Scientist: What is the target, and where does the binder sit?

Colleague: It is an aspartyl protease from Alteromonadales. The site includes a helix from D99 to A104, strand residues such as I34, L96 and L113, and loop residues such as E16 and H71. All structures and binding outcomes here are computed, and none is measured.

Scientist: The target sequence is: MNPVFKKAIIKFEMSETGHQIVNAKINGKPLRLILDTAAGSSVLDKSCLNDLNIIETLSDENAAGLGTPEHVMGNIEVSEIELAGIVYKNPSFVSLNLDHVQVAGGEEGVHGLLGSPFFSQHKCVIDFENHTLELLKS

The starting nanobody, numbered sequentially along its chain, is: QVQLQESGGGLVQAGGSLRLSCAASGTSIRNRIVGWYRQAPGKEREFVATINSKGGTRYADSVKGRFTISRDNAKNTVYLQMNSLKPEDTAVYYCAVFVGLLIYDAYWGQGTQVTVSS

Folding the sequences together gives this model.
């Protein structure tokens, strides 16, 4: 099986603040995600969970890693995420407060981050020349 | 070395106004998202407002139309104009300067108390 023949190519948008944004769907609902290679997890904004019909279970521990102890990471289950019509099963997401990040999405806002584990798992290439995200199909 | 100094809090009657300031030193706010959060006793710290480097803003629903965030990059300072204050706005207000997109990648101030009496 030749992986080159099984790649998907997704256009990303450049926001006014210089962030790369892709469109996705969860539970049939559209959402916008920032590509964040510095994020150690993919993240959904807590404020968006109700609109996506996602139930959160709060962690017994304070925030992951170094940071403010007042923010509590949520455990969530995402069974599928759709990118450019391609379905990816059981992507790993957590929930965090990302209200401050929404200003990066302009009028439409943003709903979360795709993090480094997602890029590694799907052998992604972020192409700043063509404004595309390349990834393996499923 | 990095310090965020909030000021402008105090006691005010319902319907009144306050203007909070947050002066940053040891880091520049110019190209960063900056925001205000608040925490009432016994509650989680909650989002109030953010402003991006291009002047785009977002507000919590509970403060829309009453609060205005602004920034002055030359003074390395961010402001929160709070109008039509309500007793439920009583909280410690914290400014934050975000160096990354995750909340734990921020510098935080020590907070300034806002108390709104009925």

Taking the best design so far as the reference, how does the binder mutant L101->W compare?

Colleague: Its predicted affinity falls far short. In CDR3, L101 nestles against target H19, I34, V101 and L113, and its backbone hydrogen-bonds to H100. Tryptophan leaves no reliable binding geometry, perhaps because it overfills this mostly hydrophobic pocket.

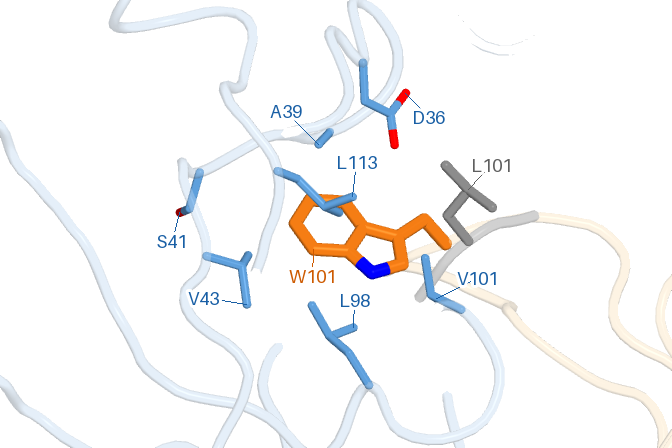
L101->W is overlaid on the earlier pose near target V101 and L113, with the old side chain gray, the new one orange and target residues blue. Dashes in these pictures mark polar contacts in a single prediction; a bond that most other predictions lack is treated as absent in the text.

Scientist: Should L102->P bind worse than the reference?

Colleague: Yes, far worse in the prediction. This CDR3 leucine rests on target L113. With proline, which may distort the loop, the binder's placement becomes uncertain.

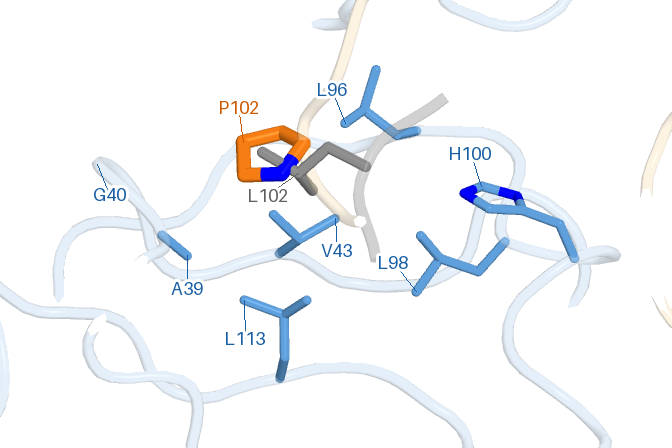
L102->P is shown with target A39, V43 and L113.

Scientist: Does F98->I/L101->P outperform the reference?

Colleague: No, it is predicted to underperform badly, without a dependable arrangement. CDR3's F98 lies against target H100. The mutant loses both that aromatic ring and the backbone NH at 101, and either loss could matter.

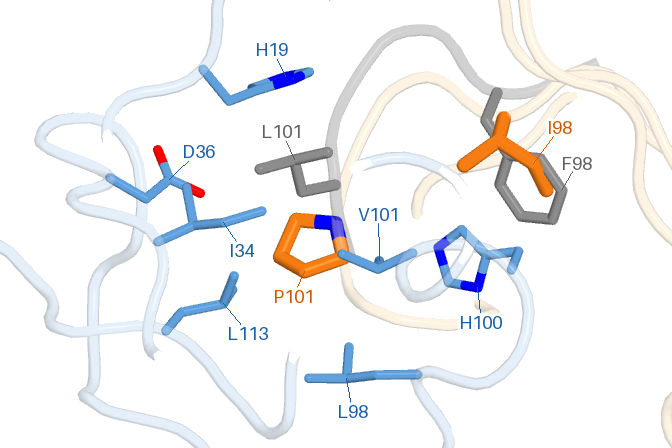
F98->I/L101->P is overlaid on the earlier pose near target I34, H100 and V101.

Scientist: How would you describe the impact of G56->R?

Colleague: Positive, by the prediction. The CDR2 glycine only grazes target E16 and V103. Arginine forms a salt bridge with E16 and reaches G106 and E107, so a long, positive side chain seems to suit this acidic patch. This mutant becomes the reference.

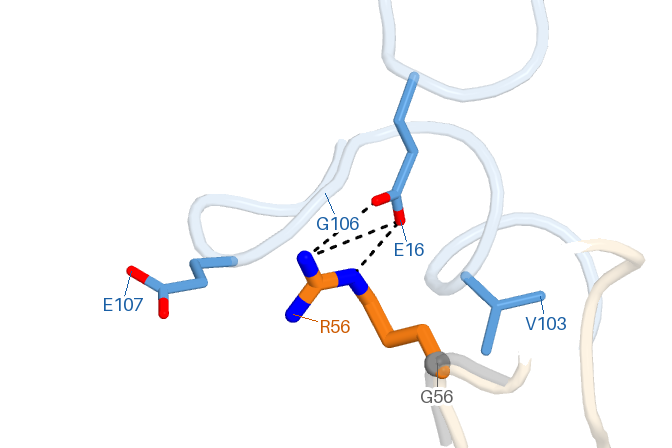
G56->R is shown with target E16, G106 and E107.

Scientist: How does I103->P compare?

Colleague: It outperforms the reference in predicted affinity and is carried forward. The CDR3 isoleucine touches target H71 and H100, whereas proline meets L96 and H100. Binder T50 also gains contact with target V103. The ring may hold the loop in a favorable shape.

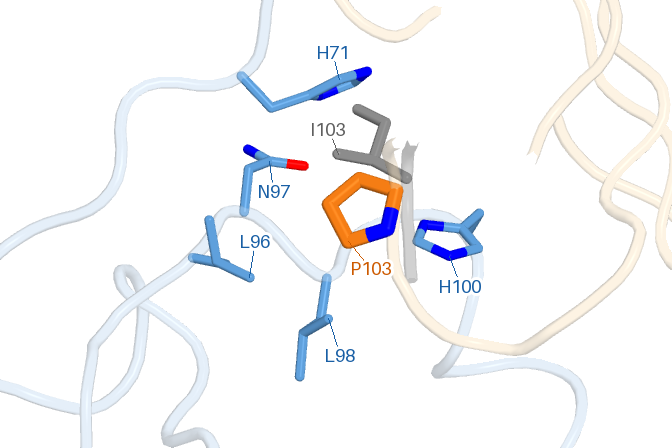
I103->P is shown with target H71, L96 and H100.

Scientist: Should T50->Q/P103->G bind worse?

Colleague: Yes, much worse, as modelled. CDR2's T50 sits against target H100 and V103, and P103 against L96 and H100. The mutant has no convincing placement. Glutamine might crowd the helix, or glycine might loosen CDR3.

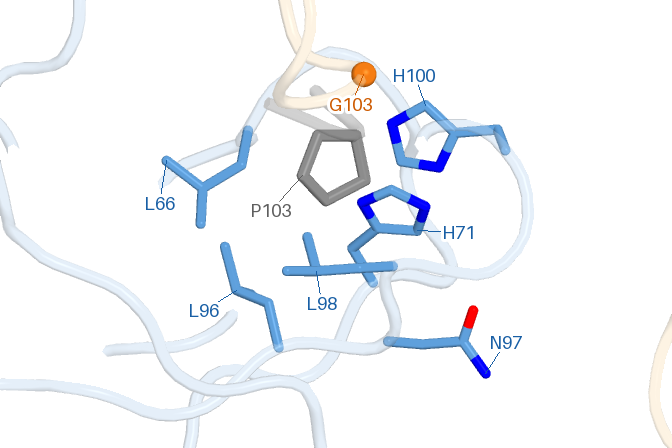
The P103->G replacement is shown with target L96 and H100.

Scientist: Does L102->Y outperform the reference?

Colleague: No, it is expected to bind far worse. L102 now rests on target A39, and with tyrosine the docking becomes unreliable. A large, polar-tipped ring may fit poorly here.

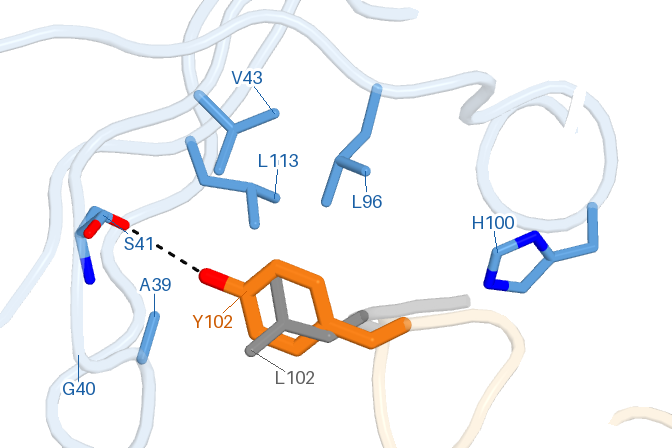
L102->Y is shown with target A39, G40 and L113.

Scientist: What is the impact of T57->R?

Colleague: Negligible, most likely, going by the prediction. Both side chains at this CDR2 position merely brush target V103, so the added charge finds no partner. Binder R58 loses the salt bridge it makes with target D99 in the reference, at no evident cost. T57 stays.

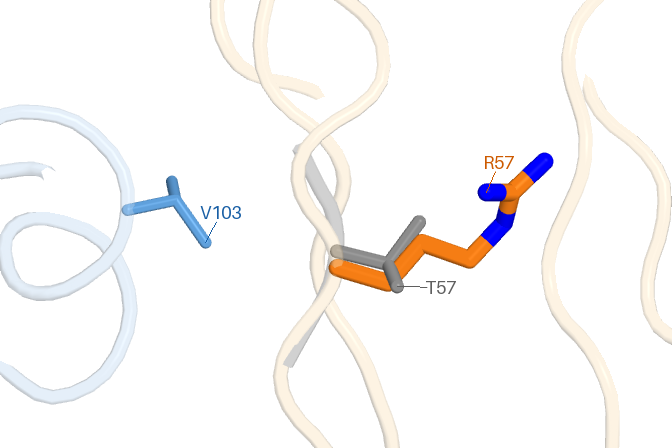
T57->R is shown with target V103.

Scientist: How does F98->S/L101->M compare?

Colleague: It falls far below the reference in predicted binding, with no trustworthy fit. Serine removes the ring against target H100, while methionine puts a more flexible chain in leucine's pocket. Their effects cannot be separated.

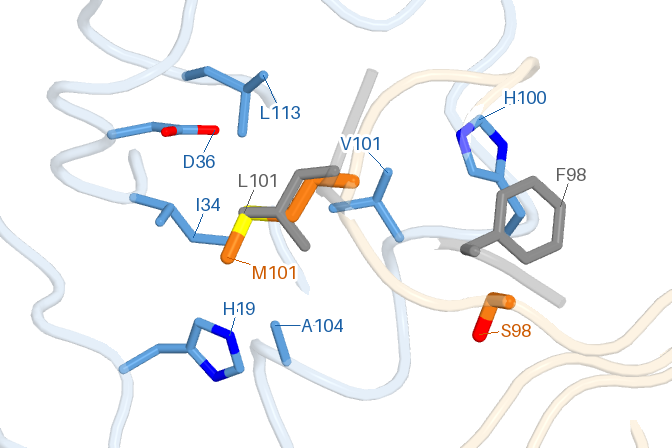
F98->S/L101->M is shown with target I34, H100 and L113.

Scientist: Should K54->V bind worse?

Colleague: No, it is predicted to bind about the same. Either residue at this CDR2 position leans on target E16, suggesting that lysine's charge adds little. Binder R56 gains some contact with E16 and E107, but the reference stands.

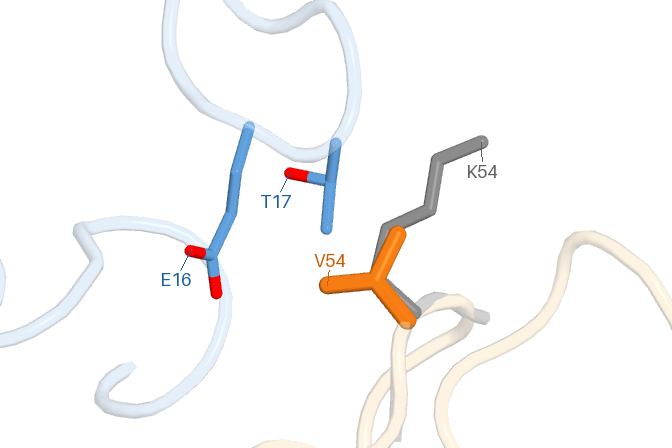
K54->V is shown with target E16 and T17.

Scientist: Does L101->S/Y104->D outperform the reference?

Colleague: No, its computed binding is far weaker. Serine keeps the backbone hydrogen bond to target H100 and the L113 contact, and adds a hydrogen bond to D36, but loses H19, I34 and V101. In CDR3, Y104 lies against target H71, which aspartate scarcely reaches. The new hydrogen bond apparently cannot make up for the lost packing.

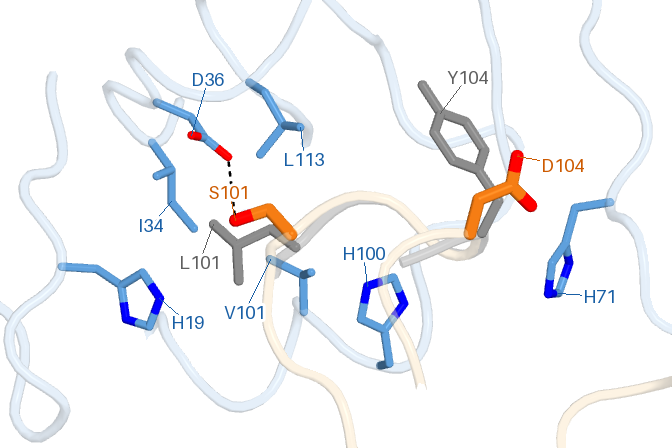
L101->S/Y104->D is shown with target D36, H71 and H100.

Scientist: How would you describe the impact of I33->L/L101->K?

Colleague: Strongly negative in the prediction, which finds no settled arrangement. CDR1's I33 touches target H100 and V103. Lysine would bring charge into a largely nonpolar pocket, making it the likelier cause, though leucine at 33 may contribute.

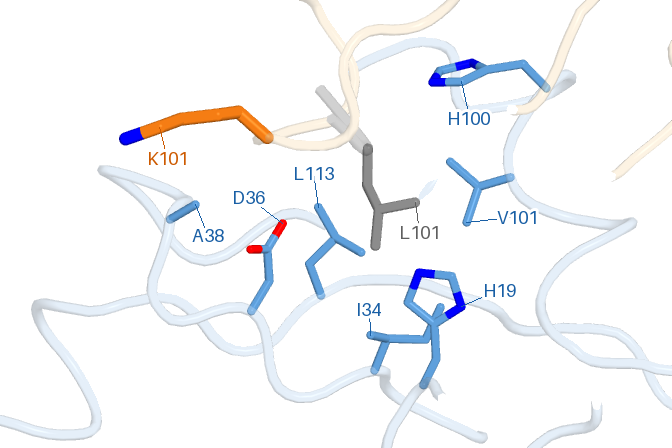
The L101->K replacement is overlaid on the earlier pose near target I34, V101 and L113.

Scientist: How does F98->N compare?

Colleague: Its expected affinity is far lower. This single replacement is enough to leave the complex poorly defined. Small, polar asparagine probably cannot supply the broad surface that phenylalanine presents to target H100.

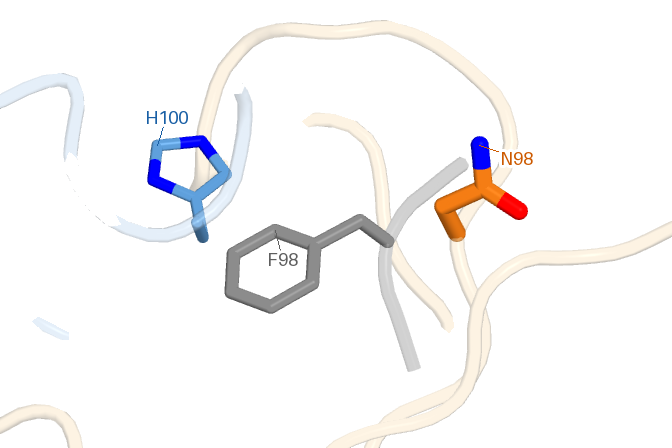
F98->N is shown with target H100.

Scientist: Should P103->W bind worse?

Colleague: Yes, worse than the reference, as computed. Tryptophan contacts target H71 but gives up L96 and H100, and a new contact between binder L101 and target D36 does not compensate. Compact proline seems the better fit.

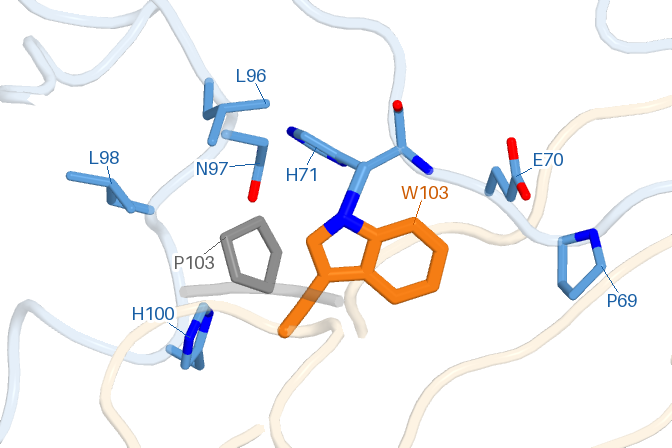
P103->W is shown with target H71, L96 and H100.

Scientist: Does Y104->E outperform the reference?

Colleague: No, they are predicted to perform alike. Glutamate leaves target H71 and only skims G65, while binder P103 picks up target L98. Y104 stays, but it looks dispensable, which points toward serine as the main problem in L101->S/Y104->D.

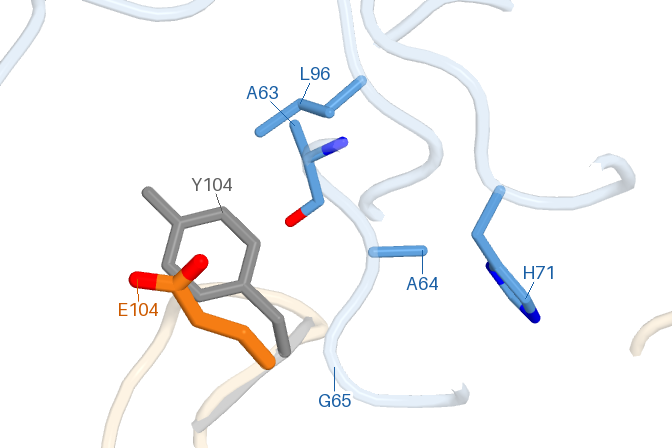
Y104->E is shown with target G65 and H71.

Scientist: What is the impact of N52->G/R58->K?

Colleague: Positive, according to the prediction, and both CDR2 replacements are kept. Glycine gives up asparagine's hydrogen bonds to target E16 and the V103 backbone, along with its T17 contact. Lysine stays against Q102 but lacks the D99 salt bridge. Binder K54 gains target T17, while T50 loses V103 and L101 loses H19. These contacts do not explain the gain, and neither replacement can be credited alone.

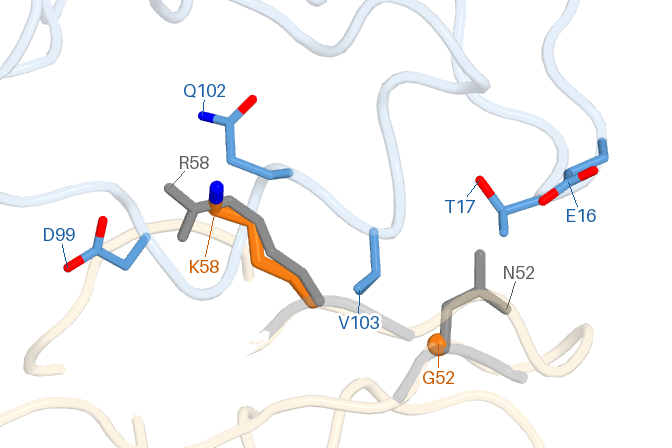
N52->G/R58->K is shown with target E16, D99, Q102 and V103.

Scientist: Which design is best overall?

Colleague: The one carrying N52->G/G56->R/R58->K/I103->P. It is predicted to bind far better than the start, with a confidently modelled interface.

Its sequence is: QVQLQESGGGLVQAGGSLRLSCAASGTSIRNRIVGWYRQAPGKEREFVATIGSKGRTKYADSVKGRFTISRDNAKNTVYLQMNSLKPEDTAVYYCAVFVGLLPYDAYWGQGTQVTVSS

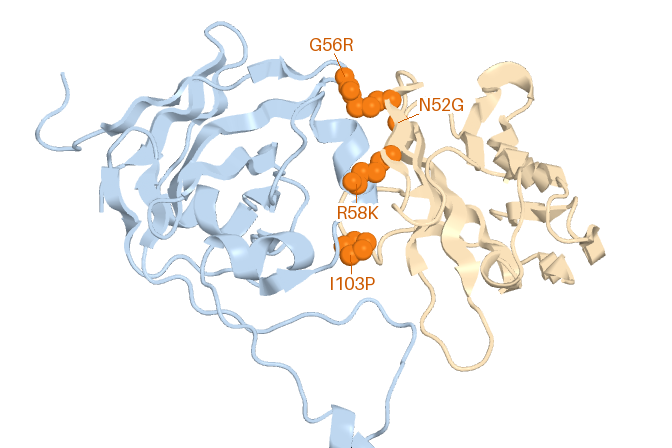
The final complex has the target in pale blue, the binder in pale orange and side chains differing from the start as orange spheres.

Scientist: So what does this target want from a binder?

Colleague: The predictions favor a hydrophobic CDR3 fitted around target H100. That means phenylalanine at binder 98, leucine at 101 against target I34, V101 and L113, leucine at 102 beside A39, and proline at 103 against L96 and H100. In CDR2, they favor arginine at 56, pairing with target E16, and the combination of glycine at 52 with lysine at 58. Binder I33 and T50 also touch the helix, but neither is varied alone.

Binder positions 54, 57 and 104 tolerate the replacements tried. The things to avoid are a small polar residue at 98, proline or tyrosine at 102, and tryptophan at 101 or 103. Every mutant that replaces L101 is predicted to bind far worse, though most also carry another replacement.